# Substitutions in a nanobody against a Staphylococcus pathogenicity island protein

The target was a pathogenicity island protein from Staphylococcus.

Target sequence: MNQQKLEILTLISYQLRKSVNDQYESYEHTVTENGKETTYQVNREQHLEEVMKWATQQLKNNFEIGE

Starting nanobody, numbered sequentially like the target: EVQLVESGGGLVQPGRSLTLSCAASGFTASFFSTGWYRQAPGKQRELVAAIKGDSTNYADSVKGRFTISRDNAKNSIYLQMNSLRPEDTALYYCALRLDSSWNSPSSGIYYWGQGTQVTVSS

The two are predicted to dock like this:
């Protein structure tokens, strides 16, 4: 496994552990559209779903792990 | 542990230049989307410039005046701000964006630094 892939896995692991440990009622998320950002609060279920989407996308983009 | 530490803010006169620095730790900045954001009093935080790999993206209001760059050896991200205007006055944040896309609309989870103040005034 090359160095770049290892660094990507390291951040995925860190964010997953952080998401398990951060037990809050709400989490700040940001939508960026045309250089404008809107912040909004999401519940834990929505937060964990976004973390999983992000992690899955990193695996797809950097390791060619499918669909 | 992810950390982002900004520096280089200050008080400058209009038309002058300033360079902001962001020291990143806990991740390799060249592998992920990072950038500079700013928030003026009473306004929402807005994207200023972002970089991922060799691709860059700028807010329309700063194109031609600001340049984002990255020094991979120092794991640091910079914002060169030229021709500063009073409306550039803001708290500037370095950020790591957990997102697979540069394109809007996109949703992201951010790691933020503490910010560095830039004030452009006579």
């Amino acid at each position: 496994m090359n160095q770049q892939k290892l660094e990507i896995l390291t951040l995925i692991s860190y964010q997953l552990r952080k998401s398990v440990n951060d037990q809050y009622e709400s989490y700040e998320h940001t939508v960026t559209e045309n250089g404008k950002e809107t912040t909004y609060q999401v519940n834990r279920e929505q937060h964990l779903e976004e973390v999983m989407k992000w992690a899955t996308q990193q695996l797809k983009n950097n390791f060619e792990i499918g669909e | 542990e992810v950390q982002l530490v900004e520096s280089g803010g200050g008080l400058v006169q209009p038309g002058r230049s300033l360079t902001l620095s962001c020291a990143a730790s806990g991740f390799t900045a060249s592998f992920f989307s990072t950038g500079w954001y700013r928030q003026a009093p009473g306004k929402q935080r807005e994207l200023v410039a972002a970089i991922k790999g060799d691709s860059t993206n700028y807010a329309d209001s700063v194109k031609g005046r600001f340049t984002i760059s990255r020094d991979n050896a120092k794991n640091s991200i910079y914002l060169q701000m030229n021709s500063l205007r009073p409306e550039d006055t803001a708290l500037y944040y370095c950020a790591l964006r957990l997102d697979s896309s540069w394109n809007s609309p996109s949703s992201g989870i951010y790691y933020w630094g503490q910010g560095t103040q830039v004030t452009v005034s006579s």

All structures and binding effects described here were computed rather than measured.

## Trial 1: Leu98Ile

Leu98Ile exchanged a leucine in the binder's CDR3 loop for its isomer. The starting design had no reliable pose from which to read contacts. Predicted affinity was essentially unchanged, and the starting design remained the incumbent. Moving the side chain's branch point left the placement unresolved.

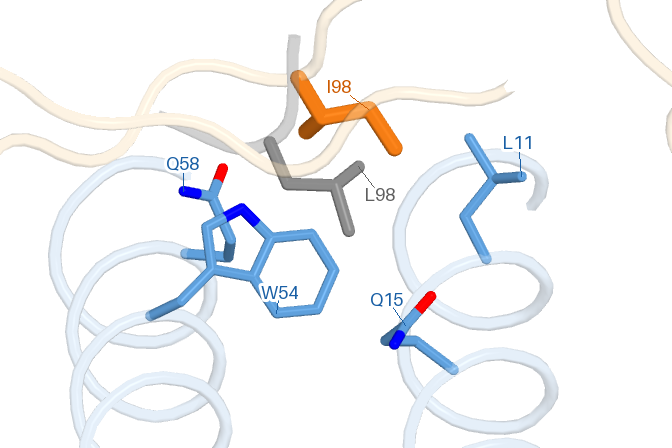
Leu98Ile beside target Leu11, Gln15, Trp54 and Gln58, with the old side chain gray, the new one orange and target residues blue. Only one of the repeated predictions is pictured each time, with dashes for its possible hydrogen bonds; the description keeps to bonds found in a majority of the models.

## Trial 2: Leu98Met/Pro105Gly

Leu98Met/Pro105Gly altered two CDR3 residues whose contacts were still unknown. Predicted affinity was higher, and this design became the incumbent. A credible pose emerged: Met98 lay against target Leu11 and Trp54, with a backbone hydrogen bond to the latter, while Gly105 grazed target Val31 and Thr32. Added flexibility may have let the loop settle, but neither substitution could be credited alone.

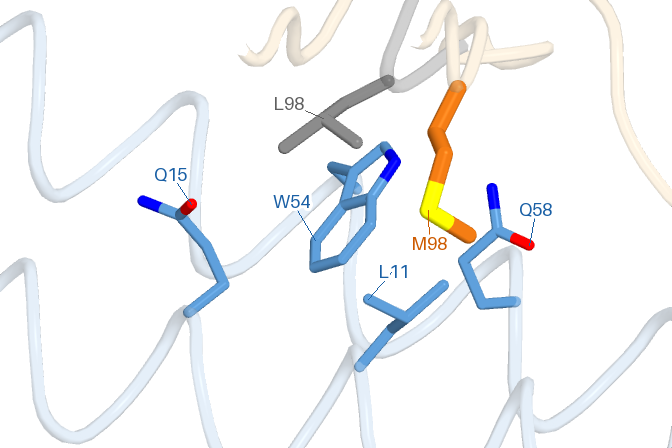
Leu98Met with target Leu11, Gln15, Trp54 and Gln58.

## Trial 3: Phe31Arg

In CDR1, Phe31Arg replaced a ring that rested against Gln3, Gln4 and Glu7 on a target helix. Predicted affinity was far lower, and the binder could no longer be placed reliably. Although arginine can pair with glutamate, this polar patch apparently preferred a flat ring across the carbon portions of its side chains.

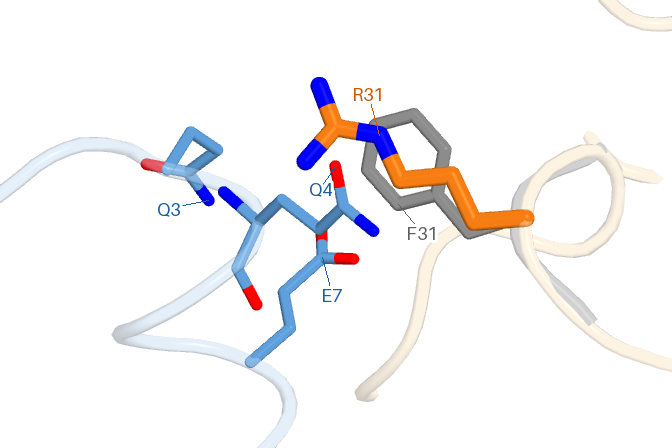
Phe31Arg with target Gln3, Gln4 and Glu7.

## Trial 4: Phe32Tyr/Met98Leu

Phe32Tyr/Met98Leu added a hydroxyl to the CDR1 ring touching target Glu7, Ile8 and Leu11, and removed the methionine touching target Leu11 and Trp54. The pair had much lower predicted affinity and no dependable pose. Burying a hydroxyl may have been costly, or leucine may have fitted poorly; the trial could not separate these explanations.

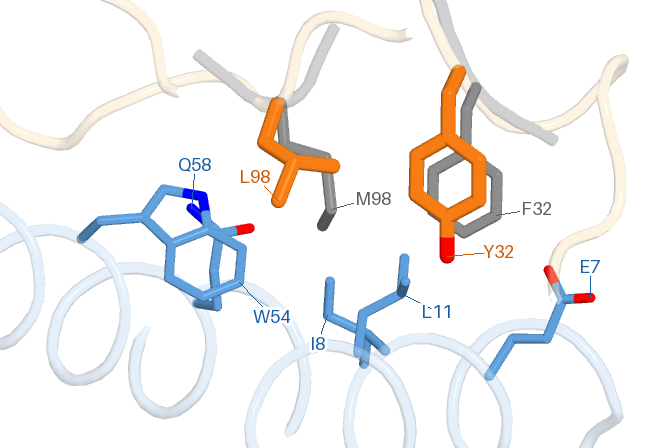
Phe32Tyr/Met98Leu with target Glu7, Ile8, Leu11, Trp54 and Gln58.

## Trial 5: Thr28Val/Phe31His

Thr28Val/Phe31His changed CDR1, where Thr28 hydrogen-bonded to target Glu7 through both backbone and side chain, and Phe31 covered target Gln3, Gln4 and Glu7. Predicted affinity came out far lower, with the pose uncertain. Valine lacks threonine's hydroxyl, and histidine is smaller and more polar than phenylalanine, so either could have loosened the loop's hold.

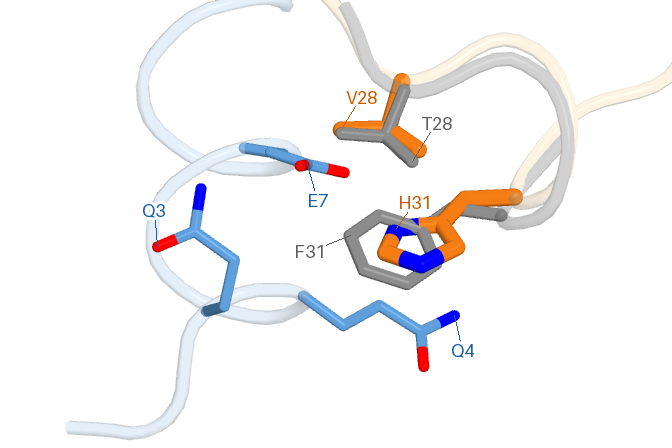
Thr28Val/Phe31His with target Gln3, Gln4 and Glu7.

## Trial 6: Ser100Ile

Ser100Ile enlarged a CDR3 residue that had no persistent contact with the target. The result was lower predicted affinity and no trustworthy pose. The contacts did not explain this, though a bulky, branched side chain might have disturbed the shape of the loop.

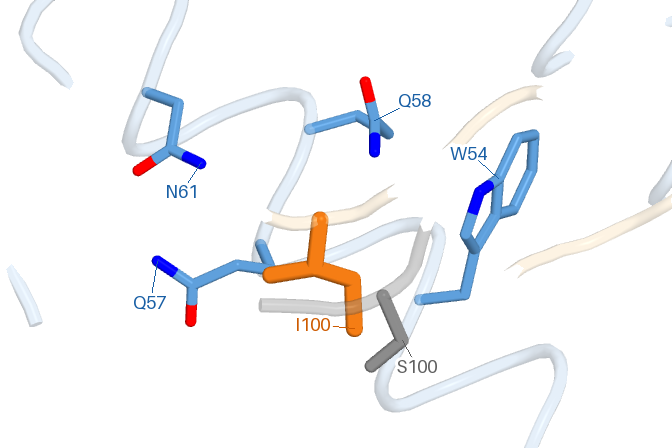
Ser100Ile with target Trp54, Gln57, Gln58 and Asn61.

## Trial 7: Phe32Met

Phe32Met put a flexible chain in place of the CDR1 ring lying on target Glu7, Ile8 and Leu11. Predicted affinity was lower. Methionine still reached target Glu7 and Leu11 but missed Ile8, and binder Ser107 lost its hydrogen bond to target His29. Hydrophobic character alone seemed insufficient without the breadth of the ring.

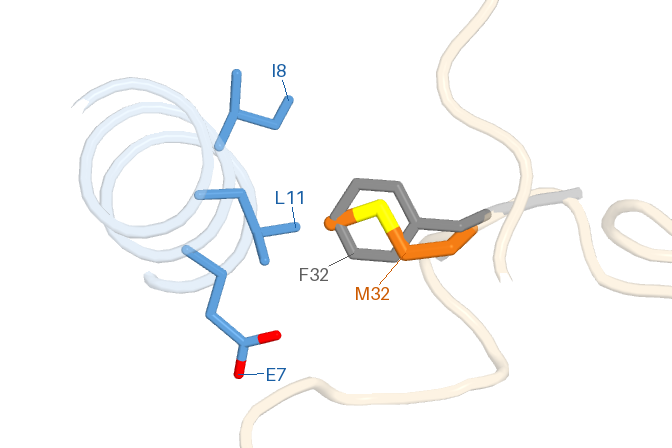
Phe32Met with target Glu7, Ile8 and Leu11.

## Trial 8: Ile109Leu

Ile109Leu reshaped a CDR3 side chain that sat against target Gln15 and Trp54. This gave lower predicted affinity. Leucine kept both neighbours and added target Val51, while binder Thr28 gained a hydrogen bond to target Gln3. The contacts therefore did not account for the decline: touching more residues need not mean fitting better.

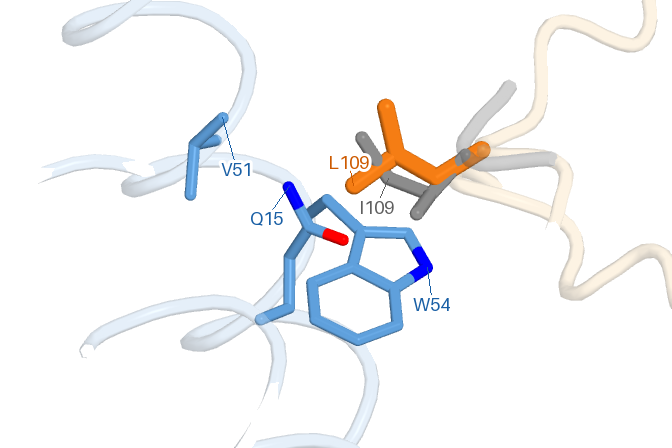
Ile109Leu with target Gln15, Val51 and Trp54.

## Trial 9: Ile109Phe

Ile109Phe replaced the same isoleucine, next to target Gln15 and Trp54, with an aromatic residue. Predicted affinity was higher, and Phe109 joined Met98 and Gly105 in the incumbent. The ring kept the old contacts and extended to target His29, Glu50 and Val51, probably filling the space between helices and strand better than either aliphatic isomer.

Binder Met98 also gained target Tyr14 and Gln15, and binder Ser100 made a backbone hydrogen bond to target Gln58. A salt bridge from binder Arg45 to target Glu28 disappeared, as did a hydrogen bond from binder Tyr111 to target Gln15.

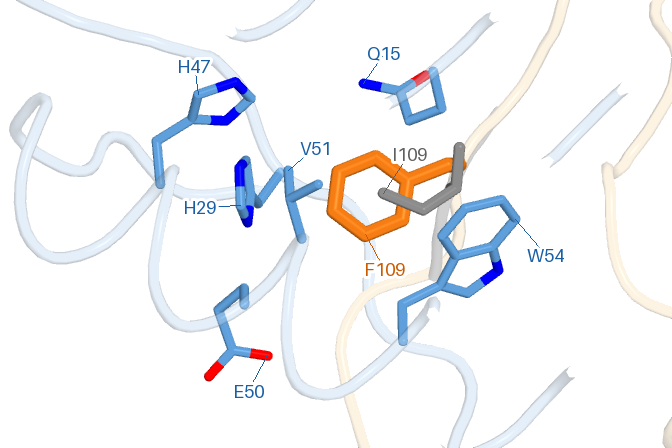
Ile109Phe with target Gln15, His29, His47, Glu50, Val51 and Trp54.

## Trial 10: Phe27Tyr/Asp99Tyr

Phe27Tyr/Asp99Tyr changed two lightly engaged residues: Phe27 in CDR1 brushed target Glu7, and Asp99 in CDR3 brushed target Trp54 and Gln58. Against the incumbent, predicted affinity was lower. Tyr27 found no lasting partner, and Tyr99 only skimmed target Thr32, Glu37, Trp54 and Gln58. Despite gains elsewhere, binder Met98 lost target Tyr14 and its backbone bond to target Trp54, suggesting that added bulk had unsettled the loop.

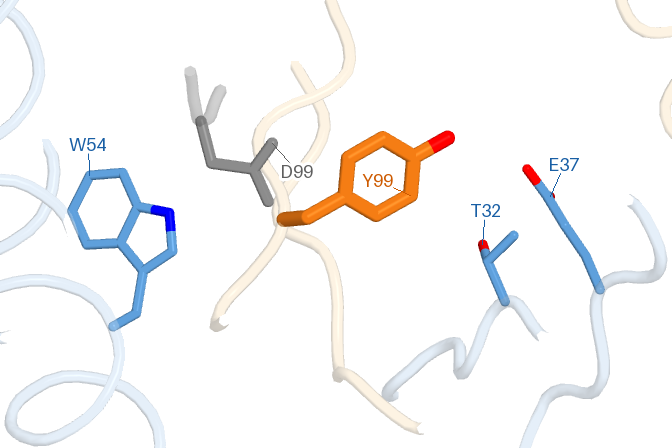
Asp99Tyr with target Thr32, Glu37 and Trp54, the old binder laid onto the new pose.

## Trial 11: Phe31Arg/Met98Phe

Phe31Arg/Met98Phe replaced the ring over target Gln3, Gln4 and Glu7, along with the methionine contacting target Leu11, Tyr14, Gln15 and Trp54. Predicted affinity was much lower, and no clear pose remained. Phe31Arg alone had done the same to the earlier incumbent, so little could be concluded about Phe98.

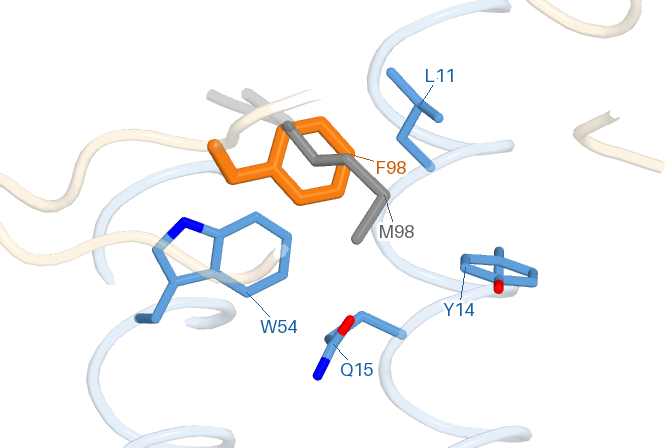
Met98Phe with target Leu11, Tyr14, Gln15 and Trp54.

## Trial 12: Ser104Asn/Phe109Val

In CDR3, Ser104Asn/Phe109Val changed a serine that grazed target Thr32 and the ring lodged among target Gln15, His29, Glu50, Val51 and Trp54. Far lower predicted affinity followed. The binder shifted, neither new residue held a steady contact, and binder Leu96 left target Leu11. Valine was probably too short for the site, although Asn104 may have contributed.

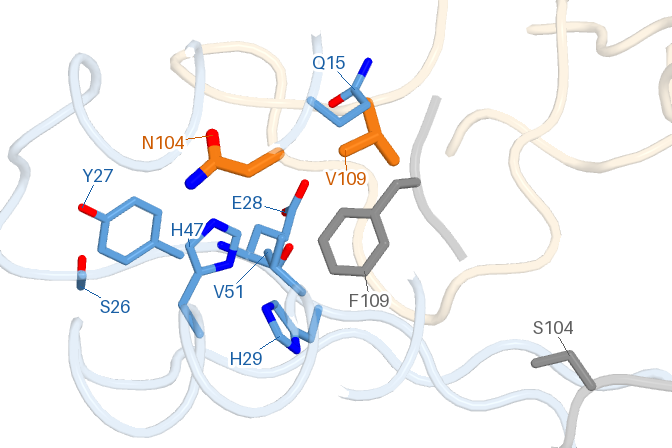
Ser104Asn/Phe109Val with target Gln15, Ser26, Tyr27, Glu28, His29, His47 and Val51.

## Trial 13: Met98Val/Gly108Leu

Met98Val/Gly108Leu shortened the CDR3 side chain spanning target Leu11, Tyr14 and Gln15, and enlarged a glycine whose backbone paired with that of target Thr30. Predicted affinity was far lower. Leu108 preserved the pairing and leaned on target Thr30 and Glu37, but Val98 touched only target Trp54, and binder framework residue Tyr37 lost hold of target Glu37. Lost reach at 98 and crowding at 108 were both plausible causes.

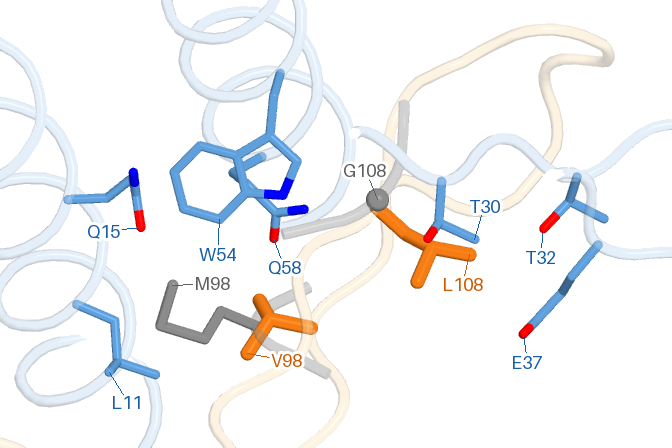
Met98Val/Gly108Leu with target Leu11, Gln15, Thr30, Thr32, Glu37, Trp54 and Gln58.

## Trial 14: Phe32Ile

Phe32Ile introduced a branched chain where the CDR1 ring met target Glu7, Ile8 and Leu11. The variant had much lower predicted affinity and could not be positioned with confidence. Together with Phe32Met, this suggested that the patch needed phenylalanine's shape as well as its hydrophobicity.

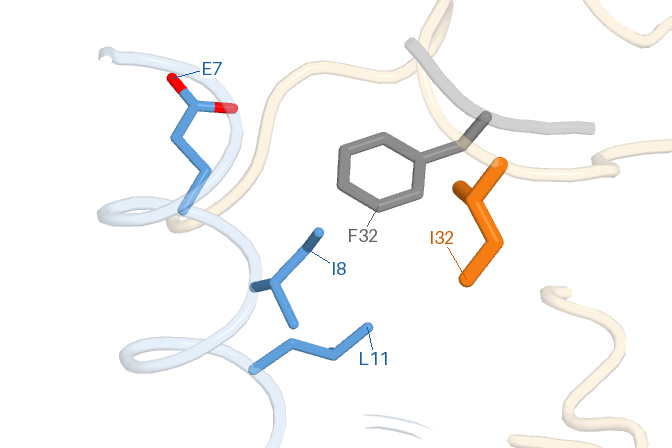
Phe32Ile with target Glu7, Ile8 and Leu11.

## Trial 15: Gly108Ser

Gly108Ser added a small polar side chain where the CDR3 backbone hydrogen-bonded to the target strand at Thr30. Predicted affinity was far higher, and Ser108 was carried into the new incumbent.

The backbone bond persisted, but the contacts did not explain the gain. Binder Arg97 and Met98 even lost hydrogen bonds to target Thr32 and Trp54, respectively, and binder Ser107 left target Glu50. Serine is less flexible than glycine and may have steadied the extended backbone needed for strand pairing.

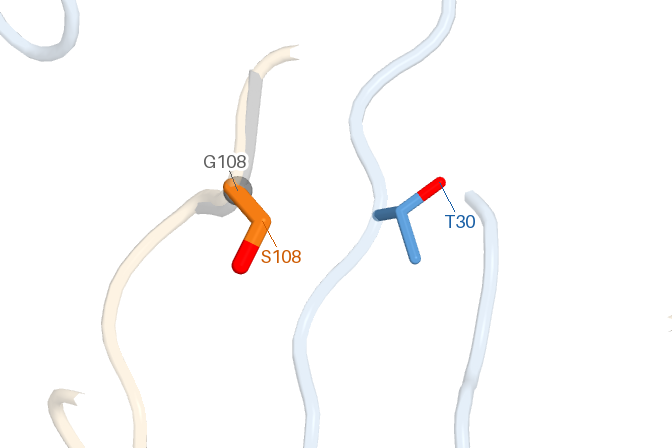
Gly108Ser with target Thr30.

## Trial 16: Gly105Pro/Ser108Gly

Gly105Pro/Ser108Gly restored the starting residues at CDR3 positions whose backbones bonded to target Thr32 and Thr30. Predicted affinity was much lower. Both bonds vanished: Pro105 rested on target Glu33, and Gly108 only brushed target Thr30 and Trp54. Proline restricts the backbone and lacks an amide hydrogen, which may have disrupted pairing, but giving up Ser108 could itself have explained a large loss.

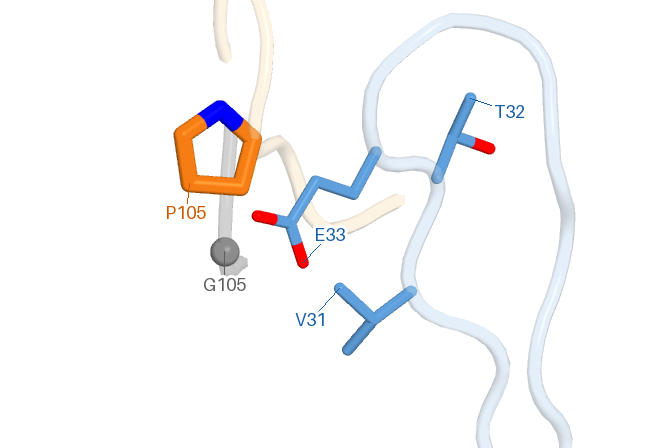
Gly105Pro with target Val31, Thr32 and Glu33.

## Trial 17: Ser108Thr/Phe109Pro

Ser108Thr/Phe109Pro altered the serine paired with target Thr30 and the adjacent ring among target Gln15, His29, Glu50, Val51 and Trp54. The outcome was far lower predicted affinity. In a shifted pose, Thr108 had no stable contact and Pro109 scarcely reached target Gln15. Proline probably both emptied the ring's site and bent the strand, though threonine's share remained unknown.

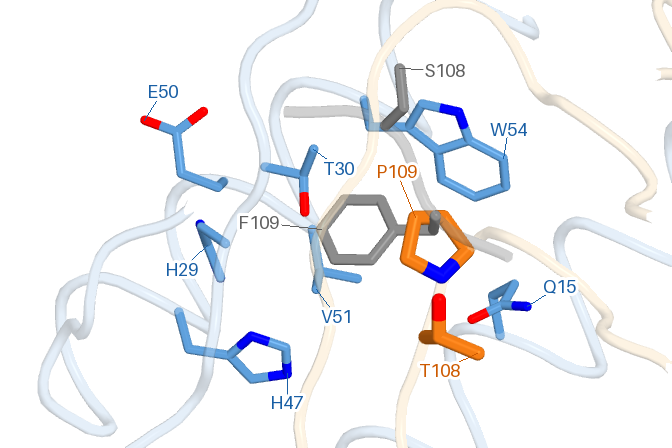
Ser108Thr/Phe109Pro with target Gln15, His29, Thr30, His47, Glu50, Val51 and Trp54.

## Trial 18: Gly105Glu

Gly105Glu placed a charged side chain where the CDR3 backbone bonded to that of target Thr32. Predicted affinity proved far lower. Glu105 made no lasting contact, and amid other rearrangements binder Met98 withdrew from target Tyr14 and Gln15. The backbone bond had also been absent with proline, suggesting that it depended on a loop shape most accessible to glycine.

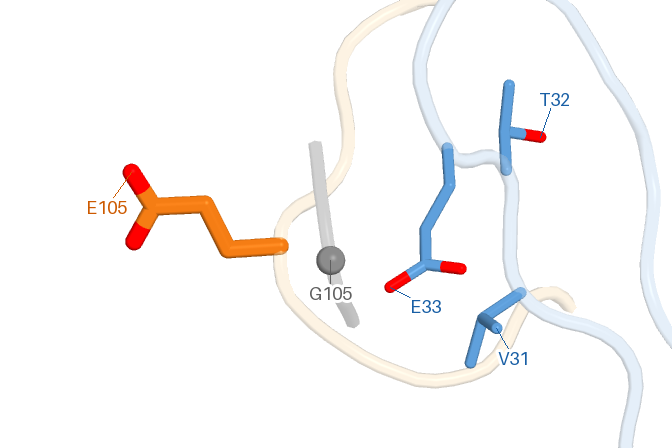
Gly105Glu with target Val31, Thr32 and Glu33.

## Trial 19: Phe31Leu

Phe31Leu exchanged the CDR1 ring over target Gln3, Gln4 and Glu7 for a smaller hydrophobic group. Predicted affinity was much lower. Leucine reached only target Gln4, while binder Asp99 lost its hydrogen bond to target Trp54 and binder Ser100 left target Ile8. The ring's broad coverage may therefore have helped seat CDR3 as well.

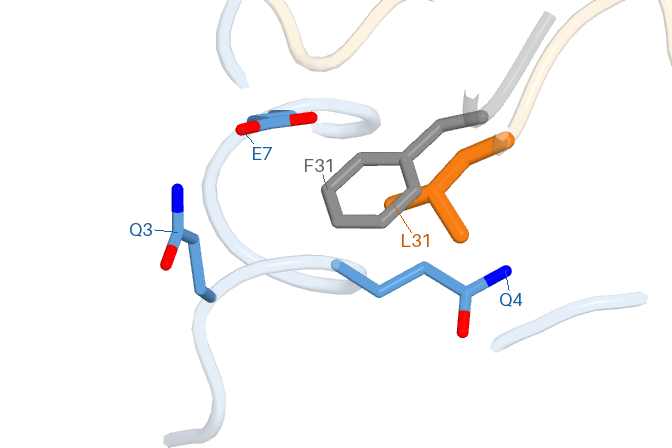
Phe31Leu with target Gln3, Gln4 and Glu7.

## The resulting design: Leu98Met/Pro105Gly/Gly108Ser/Ile109Phe

The best design was the incumbent from trial 15. It had a confidently modelled interface and far higher predicted affinity than the starting nanobody.

Final sequence: EVQLVESGGGLVQPGRSLTLSCAASGFTASFFSTGWYRQAPGKQRELVAAIKGDSTNYADSVKGRFTISRDNAKNSIYLQMNSLRPEDTALYYCALRMDSSWNSGSSSFYYWGQGTQVTVSS

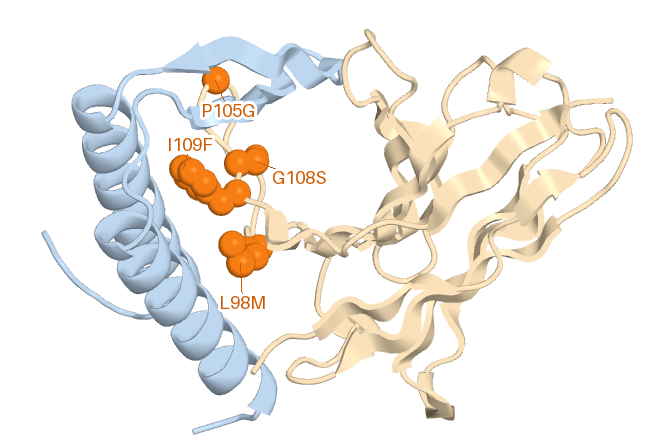
The whole final complex, with the target pale blue, the binder pale orange and the side chains that differ from the start as orange spheres.

## What this target wants from a binder

In CDR1, the predictions favored phenylalanine at both 31 and 32, covering target Gln3, Gln4, Glu7, Ile8 and Leu11, with binder Thr28 hydrogen-bonded to target Glu7. In CDR3, they favored phenylalanine at 109, bridging target His29 and the helical surface around Gln15, Val51 and Trp54. A long, flexible methionine at binder position 98 spanned target Leu11, Tyr14, Gln15 and Trp54, although its contribution was never isolated.

Along the target strand, the predictions favored backbone pairing through small residues: binder Gly105 opposite target Thr32, and binder Ser108 opposite target Thr30. They also favored keeping binder Ser100, which ultimately hydrogen-bonded to target Gln58 and Asn62.

The computed results argued against aliphatic replacements for the binder's rings at 31, 32 and 109, arginine at 31, isoleucine at 100 and glutamate at 105. Proline at 105 or 109 also looked unfavorable, though that evidence came only from paired substitutions.